Researcher: A phenylalanine stands out on one helix of this site, next to an exposed strand edge. The target is a Roadblock/LAMTOR2 domain-containing protein from Acidobacteriota, and the design is a 66-residue minibinder.

Target: MNFGELVKPVTACPGLLALAIADREGIAVESWGPEAAEAEEVVAEYTGFLRELTTANRELKLGDLHQVVIAGSQRTIVVTFITSDYYLFAVVDKDGNLGKTRFQSRVAAWRLRPEFT

Starting binder: MSEEEEYELYEKQDKELKKSGTVSLYFDKSHVLSEDVVEHLRKIIKKFGIKKLLLQFPDGNYLIIS

The predicted pose of the binder on its target:
Amino acid sequence: MNFGELVKPVTACPGLLALAIADREGIAVESWGPEAAEAEEVVAEYTGFLRELTTANRELKLGDLHQVVIAGSQRTIVVTFITSDYYLFAVVDKDGNLGKTRFQSRVAAWRLRPEFT
Amino acid sequence: MSEEEEYELYEKQDKELKKSGTVSLYFDKSHVLSEDVVEHLRKIIKKFGIKKLLLQFPDGNYLIIS
């Protein structure tokens, strides 16, 4: 299976620094981009927060949360849920195209979903 | 809607919300949140040191929890 082809529209977005597919435990399945090696550390850093959000989403019956954006001063992190157990983690430079990255991540997550359940 | 029109919509939503450097949650449906739900979310943002949580809905409405 070539996940790279399915996520290519995301990795092609202006300012995309890294992209990773990861599970709920923060383990990267695959990663791309010039800072891909750092992406695994960033995924691990946010795993606890994302786990709390997904637990709360289920308990609060919000059910349709599909994307989380964490804005920083130098970069923005876009988390897009593929399934309940896997997500797409994008790191975008402060001068990158956040809107395009968000949109393409949503499309990519939809295309990836059959491959992860 | 064309690909360009859709990503411009996403940029418009994001630009308005990025002013404060917050965490934004995007939902596929609009919700009316009970006070209990809002209170629960406040506890989470305090636990993780987040200043603001923005709940973004597809109809253009949003909620701010701080």

Modeller: All structures and outcomes here are computed, with no experiment behind them. Each mutant is compared with the baseline, the best design so far.

Researcher: What happens with D14E/I44F, in the binder's first and second helices?

Modeller: The pair is computed to be favorable and becomes the baseline. Where I44 only grazes the target helix, the larger F44 rests against its F49, E52 and L53. Binder E14 keeps contact with target L98 but loses the salt bridge to R102. The ring plausibly fills a gap, though this mutant cannot separate the two substitutions.

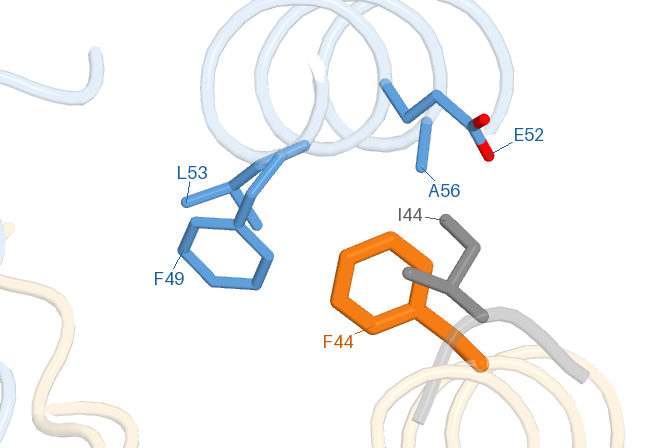
I44F is shown with the old side chain gray, the new one orange, and target F49, E52, L53 and A56 blue. These views use one predicted model apiece and draw its polar contacts as dashes; some don't hold up in repeat predictions, and the text doesn't count them.

Researcher: And L25A, in the first strand?

Modeller: That is computed to be unfavorable, so leucine stays. L25 nestles among target L53, L65 and V68, whereas alanine only brushes L65 and Q67. A methyl group probably leaves this hydrophobic patch underfilled.

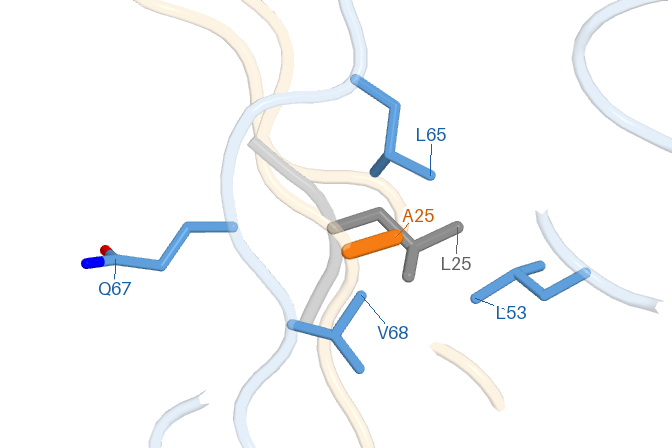
L25A is shown with target L53, L65, Q67 and V68.

Researcher: How about Y10F/K47Y, one in each helix?

Modeller: It is computed to be unfavorable and is dropped. Binder position 10 keeps target G99 and R102 while trading F103 for L98. Binder K47 forms a salt bridge with target E52, but tyrosine finds no lasting partner. Losing that charge pair may matter, though either substitution could be responsible.

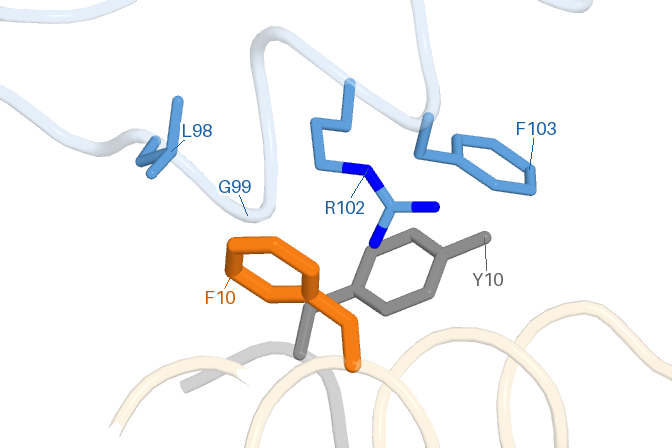
Y10F appears beside target L98, G99, R102 and F103.

Researcher: What does L25V do?

Modeller: Valine is computed to be strongly unfavorable, and the baseline stands. It reaches target L53 and L65 but misses V68, suggesting that leucine's length and shape suit this spot. The contacts don't explain why the penalty exceeds alanine's.

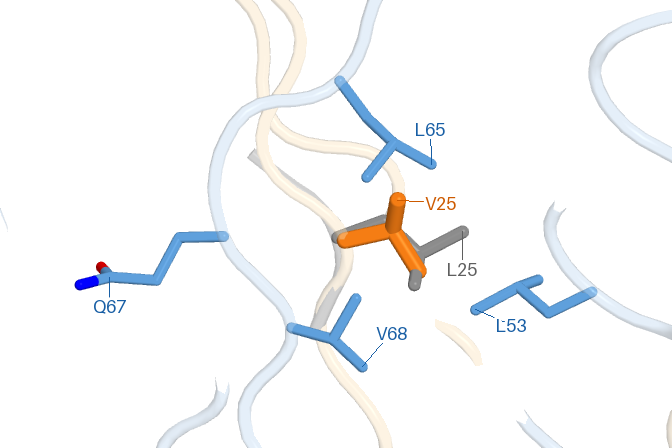
L25V is drawn among target L53, L65, Q67 and V68.

Researcher: And E11Y/Q13L, in the first helix?

Modeller: The computed effect is neutral, and neither is kept. The old side chains only skim target N97 and R102, respectively, and the new ones make no stable contact, so their hydrophobic surface seems to go unused.

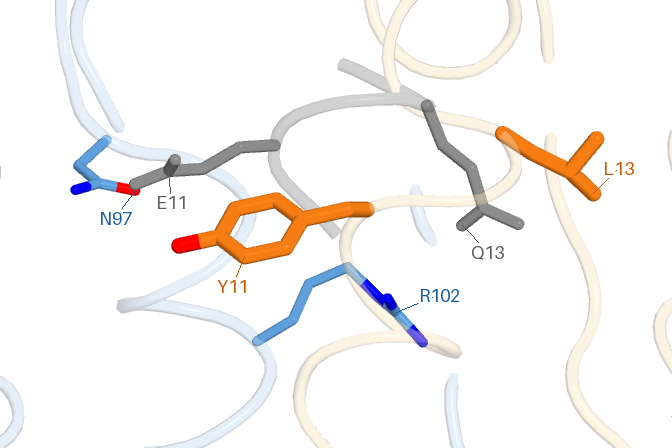
E11Y/Q13L is shown with target N97 and R102.

Researcher: What about S20P, in the loop before the first strand?

Modeller: Proline is computed to be favorable and joins the baseline. Serine hardly meets target A71, G72 and S73, while the proline ring sits against G72 and S73. Binder H31 also gains contact with target G63. Proline restricts the backbone, which may help hold this loop against the target's.

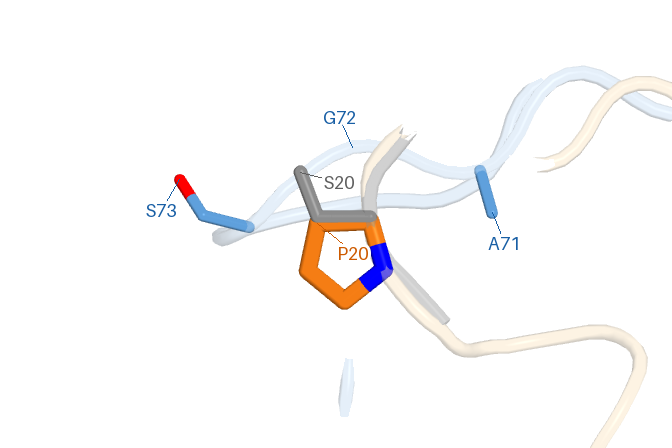
S20P appears beside target A71, G72 and S73.

Researcher: What if F44I restores the original isoleucine?

Modeller: The reversal is computed to be unfavorable, so F44 remains. Packing against target F49, E52 and L53 gives way to a glancing contact with A56, and binder L41 loses target L60. This isolates position 44 and supports the idea that a broad ring covers the target helix better.

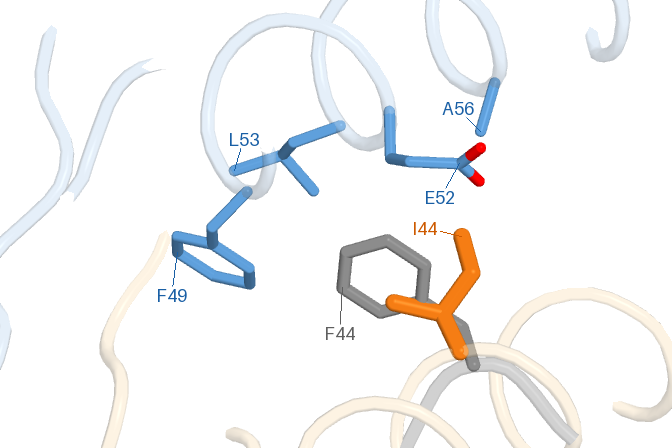
F44I is drawn with target F49, E52, L53 and A56.

Researcher: How does P20K/Y26R fare, in the loop and first strand?

Modeller: This mutant is computed to be strongly unfavorable and is discarded. Binder K20 gives up target G72 and S73, merely grazing A71. Binder R26 keeps the backbone hydrogen bonds to target H66 and Q67, but loses tyrosine's packing against V69 and R102 and brings a positive charge near R102. Both lost packing and repulsion could contribute.

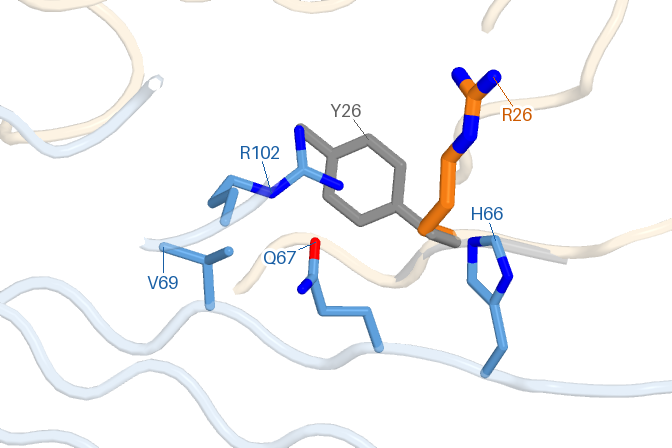
Y26R is shown with target H66, Q67, V69 and R102.

Researcher: And E11R/L25F?

Modeller: Together they are computed to be unfavorable, leaving the baseline as it is. Binder position 11 has no stable target contact either way, and F25 meets target L53, L65 and V68 just as leucine does. Nearby contacts shift both ways: binder D28 gains a hydrogen bond to target H66, while binder H31 loses its packing against target L62. The ring may fit less comfortably, but the contacts give no clear cause.

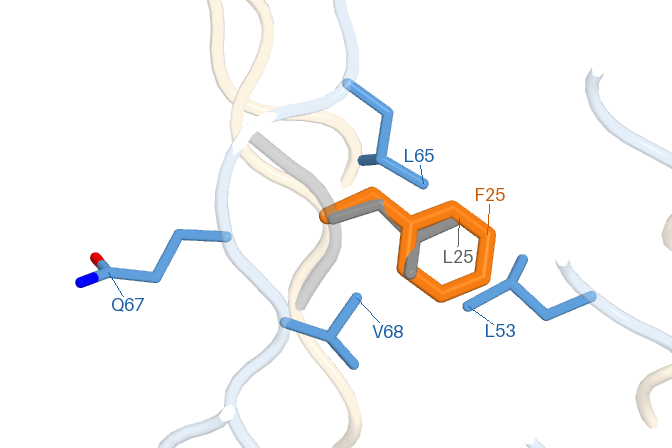
L25F appears among target L53, L65, Q67 and V68.

Researcher: What about E3L/E6Q/Y10A/F27Y, spanning the first helix and strand?

Modeller: The set is computed to be favorable, and all four carry forward. Binder positions 3 and 6 make no lasting target contact before or after, and Y10A gives up target G99. Binder Y27 retains target L62 and L65, adds D64, and hydrogen-bonds to N57. Binder D28 and K29 also gain backbone hydrogen bonds to target D64. The new hydroxyl is a plausible explanation, but its effect is not isolated.

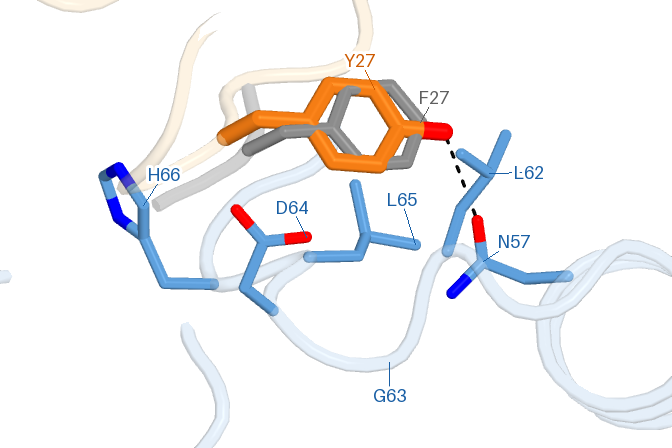
F27Y is drawn with target N57, L62, G63, D64, L65 and H66.

Researcher: What does S24G do in that strand?

Modeller: Glycine is computed to be unfavorable, so serine stays. The backbone hydrogen bond to target V69 survives, but binder D28, K29 and H31 each lose a hydrogen bond to target D64, although H31 gains one to target L62. Glycine's flexibility may loosen the strand and the loop beyond it.

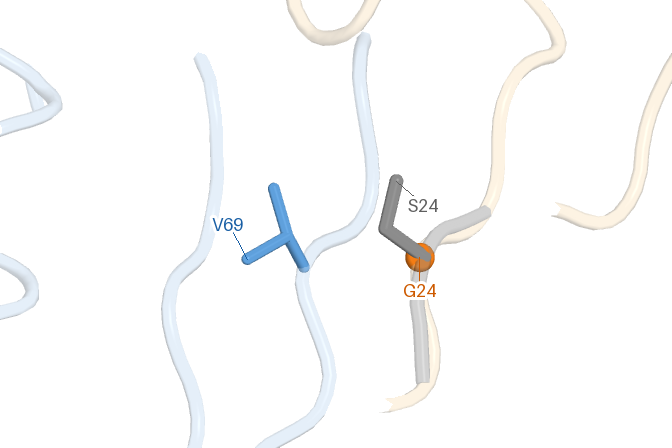
S24G is shown opposite target V69.

Researcher: And Y26H/Y27V, further along?

Modeller: That pair is computed to be strongly unfavorable and is set aside. Binder H26 keeps the backbone pairing and hydrogen-bonds to target R106, but no longer lies against H66, V69 or R102. Binder V27 retains only target L62, losing D64, L65 and the bond to N57. Shrinking both side chains probably uncovers too much of the site.

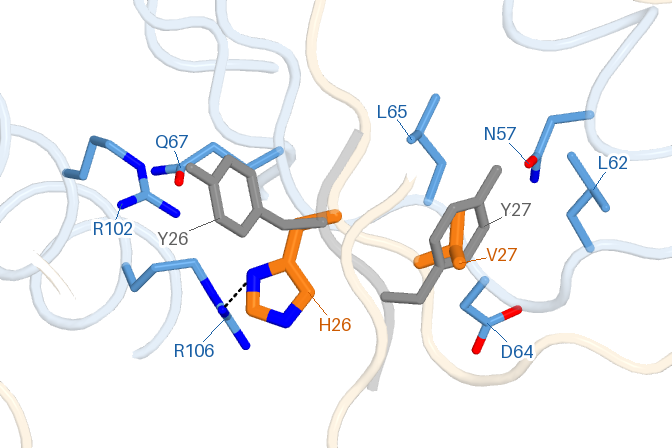
Y26H/Y27V appears with target N57, L62, D64, L65, Q67, R102 and R106.

Researcher: How about Y26F/F48Q, in the strand and second helix?

Modeller: It is computed to be neutral, and the baseline holds. Binder F26 preserves tyrosine's contacts. Binder Q48 still touches target F49 and replaces packing against E52 with a hydrogen bond, while binder F44 picks up target A56. It looks like an even exchange.

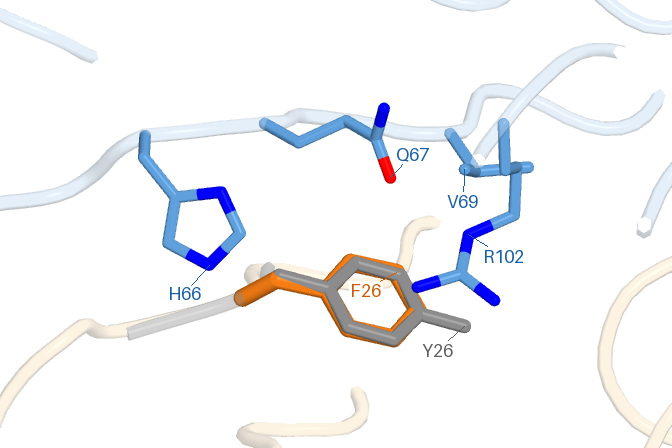
Y26F is drawn beside target H66, Q67, V69 and R102.

Researcher: And Y26F alone?

Modeller: The prediction is essentially unchanged, and tyrosine stays. Either ring lies against target H66, Q67, V69 and R102, so the hydroxyl appears dispensable here.

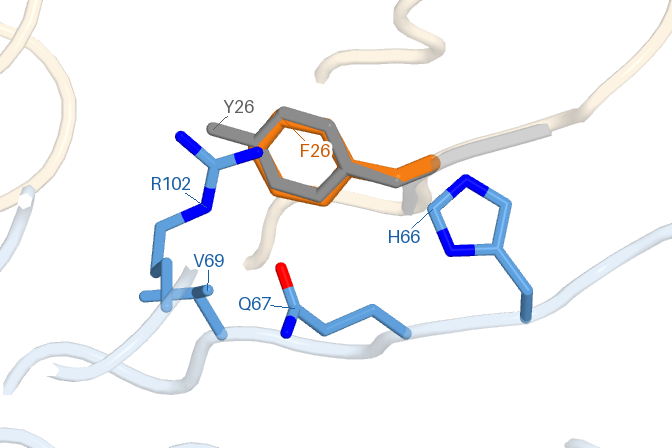
Y26F is shown with target H66, Q67, V69 and R102.

Researcher: What happens with K18V/P20M/S24L/F48N?

Modeller: The combination is computed to be unfavorable and is not kept. In the binder's first helix, V18 still touches target L98 but cannot make lysine's hydrogen bonds to the K94 and G96 backbone. Binder M20 keeps proline's contacts, while N48 holds target F49 but loses E52. Binder L24 gains target V69 and R102 as binder Y26 loses them, suggesting that the two compete for space. No single substitution can be blamed.

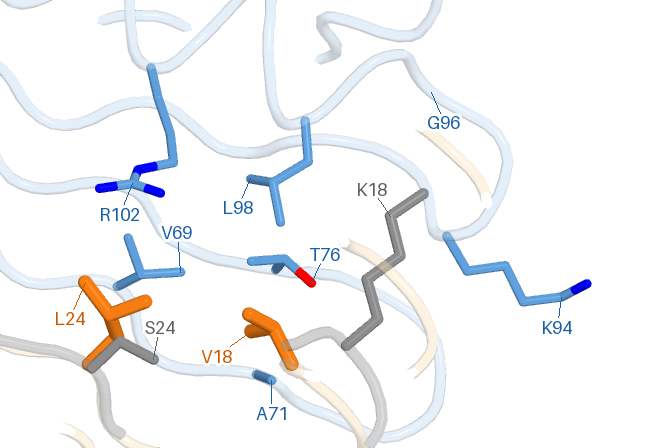
K18V/S24L appears with target V69, A71, T76, K94, G96, L98 and R102.

Researcher: What about F48Q by itself?

Modeller: Glutamine is computed to be neutral, so F48 remains. Contact with target F49 persists, a hydrogen bond replaces packing against E52, and binder F44 again reaches target A56. The amide apparently compensates for the missing ring.

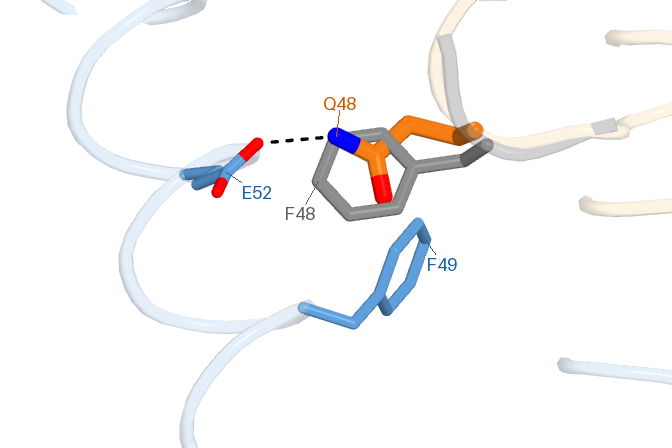
F48Q is drawn beside target F49 and E52.

Researcher: And K19E/Y26L/L33P/F44L?

Modeller: These are computed to be unfavorable together, and none is adopted. In the binder's loops, position 19 skims target A71 either way, and P33 largely withdraws from target L62. Binder L26 loses target V69 and R102, while L44 loses target F49 and only brushes E52, L53 and A56. Thinner packing at several places is the likely cause, with each share unknown.

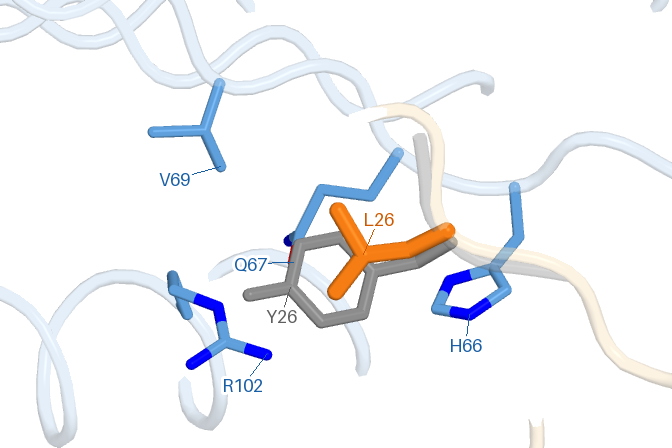
Y26L is shown with target H66, Q67, V69 and R102.

Researcher: Which design comes out best overall?

Modeller: The baseline carrying E3L/E6Q/Y10A/D14E/S20P/F27Y/I44F. It is computed to be far more favorable than the start, and its interface is predicted with confidence.

Final binder: MSLEEQYELAEKQEKELKKPGTVSLYYDKSHVLSEDVVEHLRKFIKKFGIKKLLLQFPDGNYLIIS

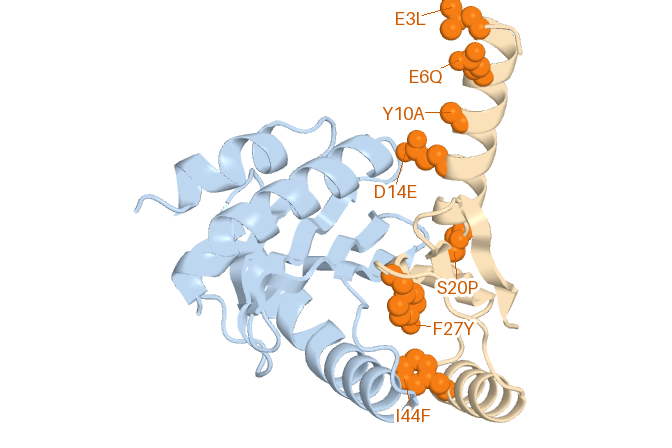
The final complex is shown with the target pale blue, the binder pale orange, and side chains that differ from the start as orange spheres.

Researcher: What does this target want from a binder?

Modeller: The predictions favor a binder strand that pairs its backbone with target H66, Q67, V69 and A71. Along it, they prefer leucine at 25 for target L53, L65 and V68, and tyrosine or phenylalanine at 26 to cover target V69 and R102. Tyrosine at 27 can reach target N57, although its support comes from combined substitutions.

Around that strand, they favor proline at binder position 20 against target G72 and S73, and phenylalanine at 44 against target F49, E52 and L53. Binder position 48 accepts phenylalanine or glutamine. Binder K18 and K47 make polar contacts that may be worth keeping, though neither is changed alone.

The predictions argue against alanine or valine at binder position 25, glycine at 24 and isoleucine at 44. On the weaker evidence of combined substitutions, they also discourage phenylalanine at 25, smaller side chains at 26 and 27, and a positive charge beside target R102.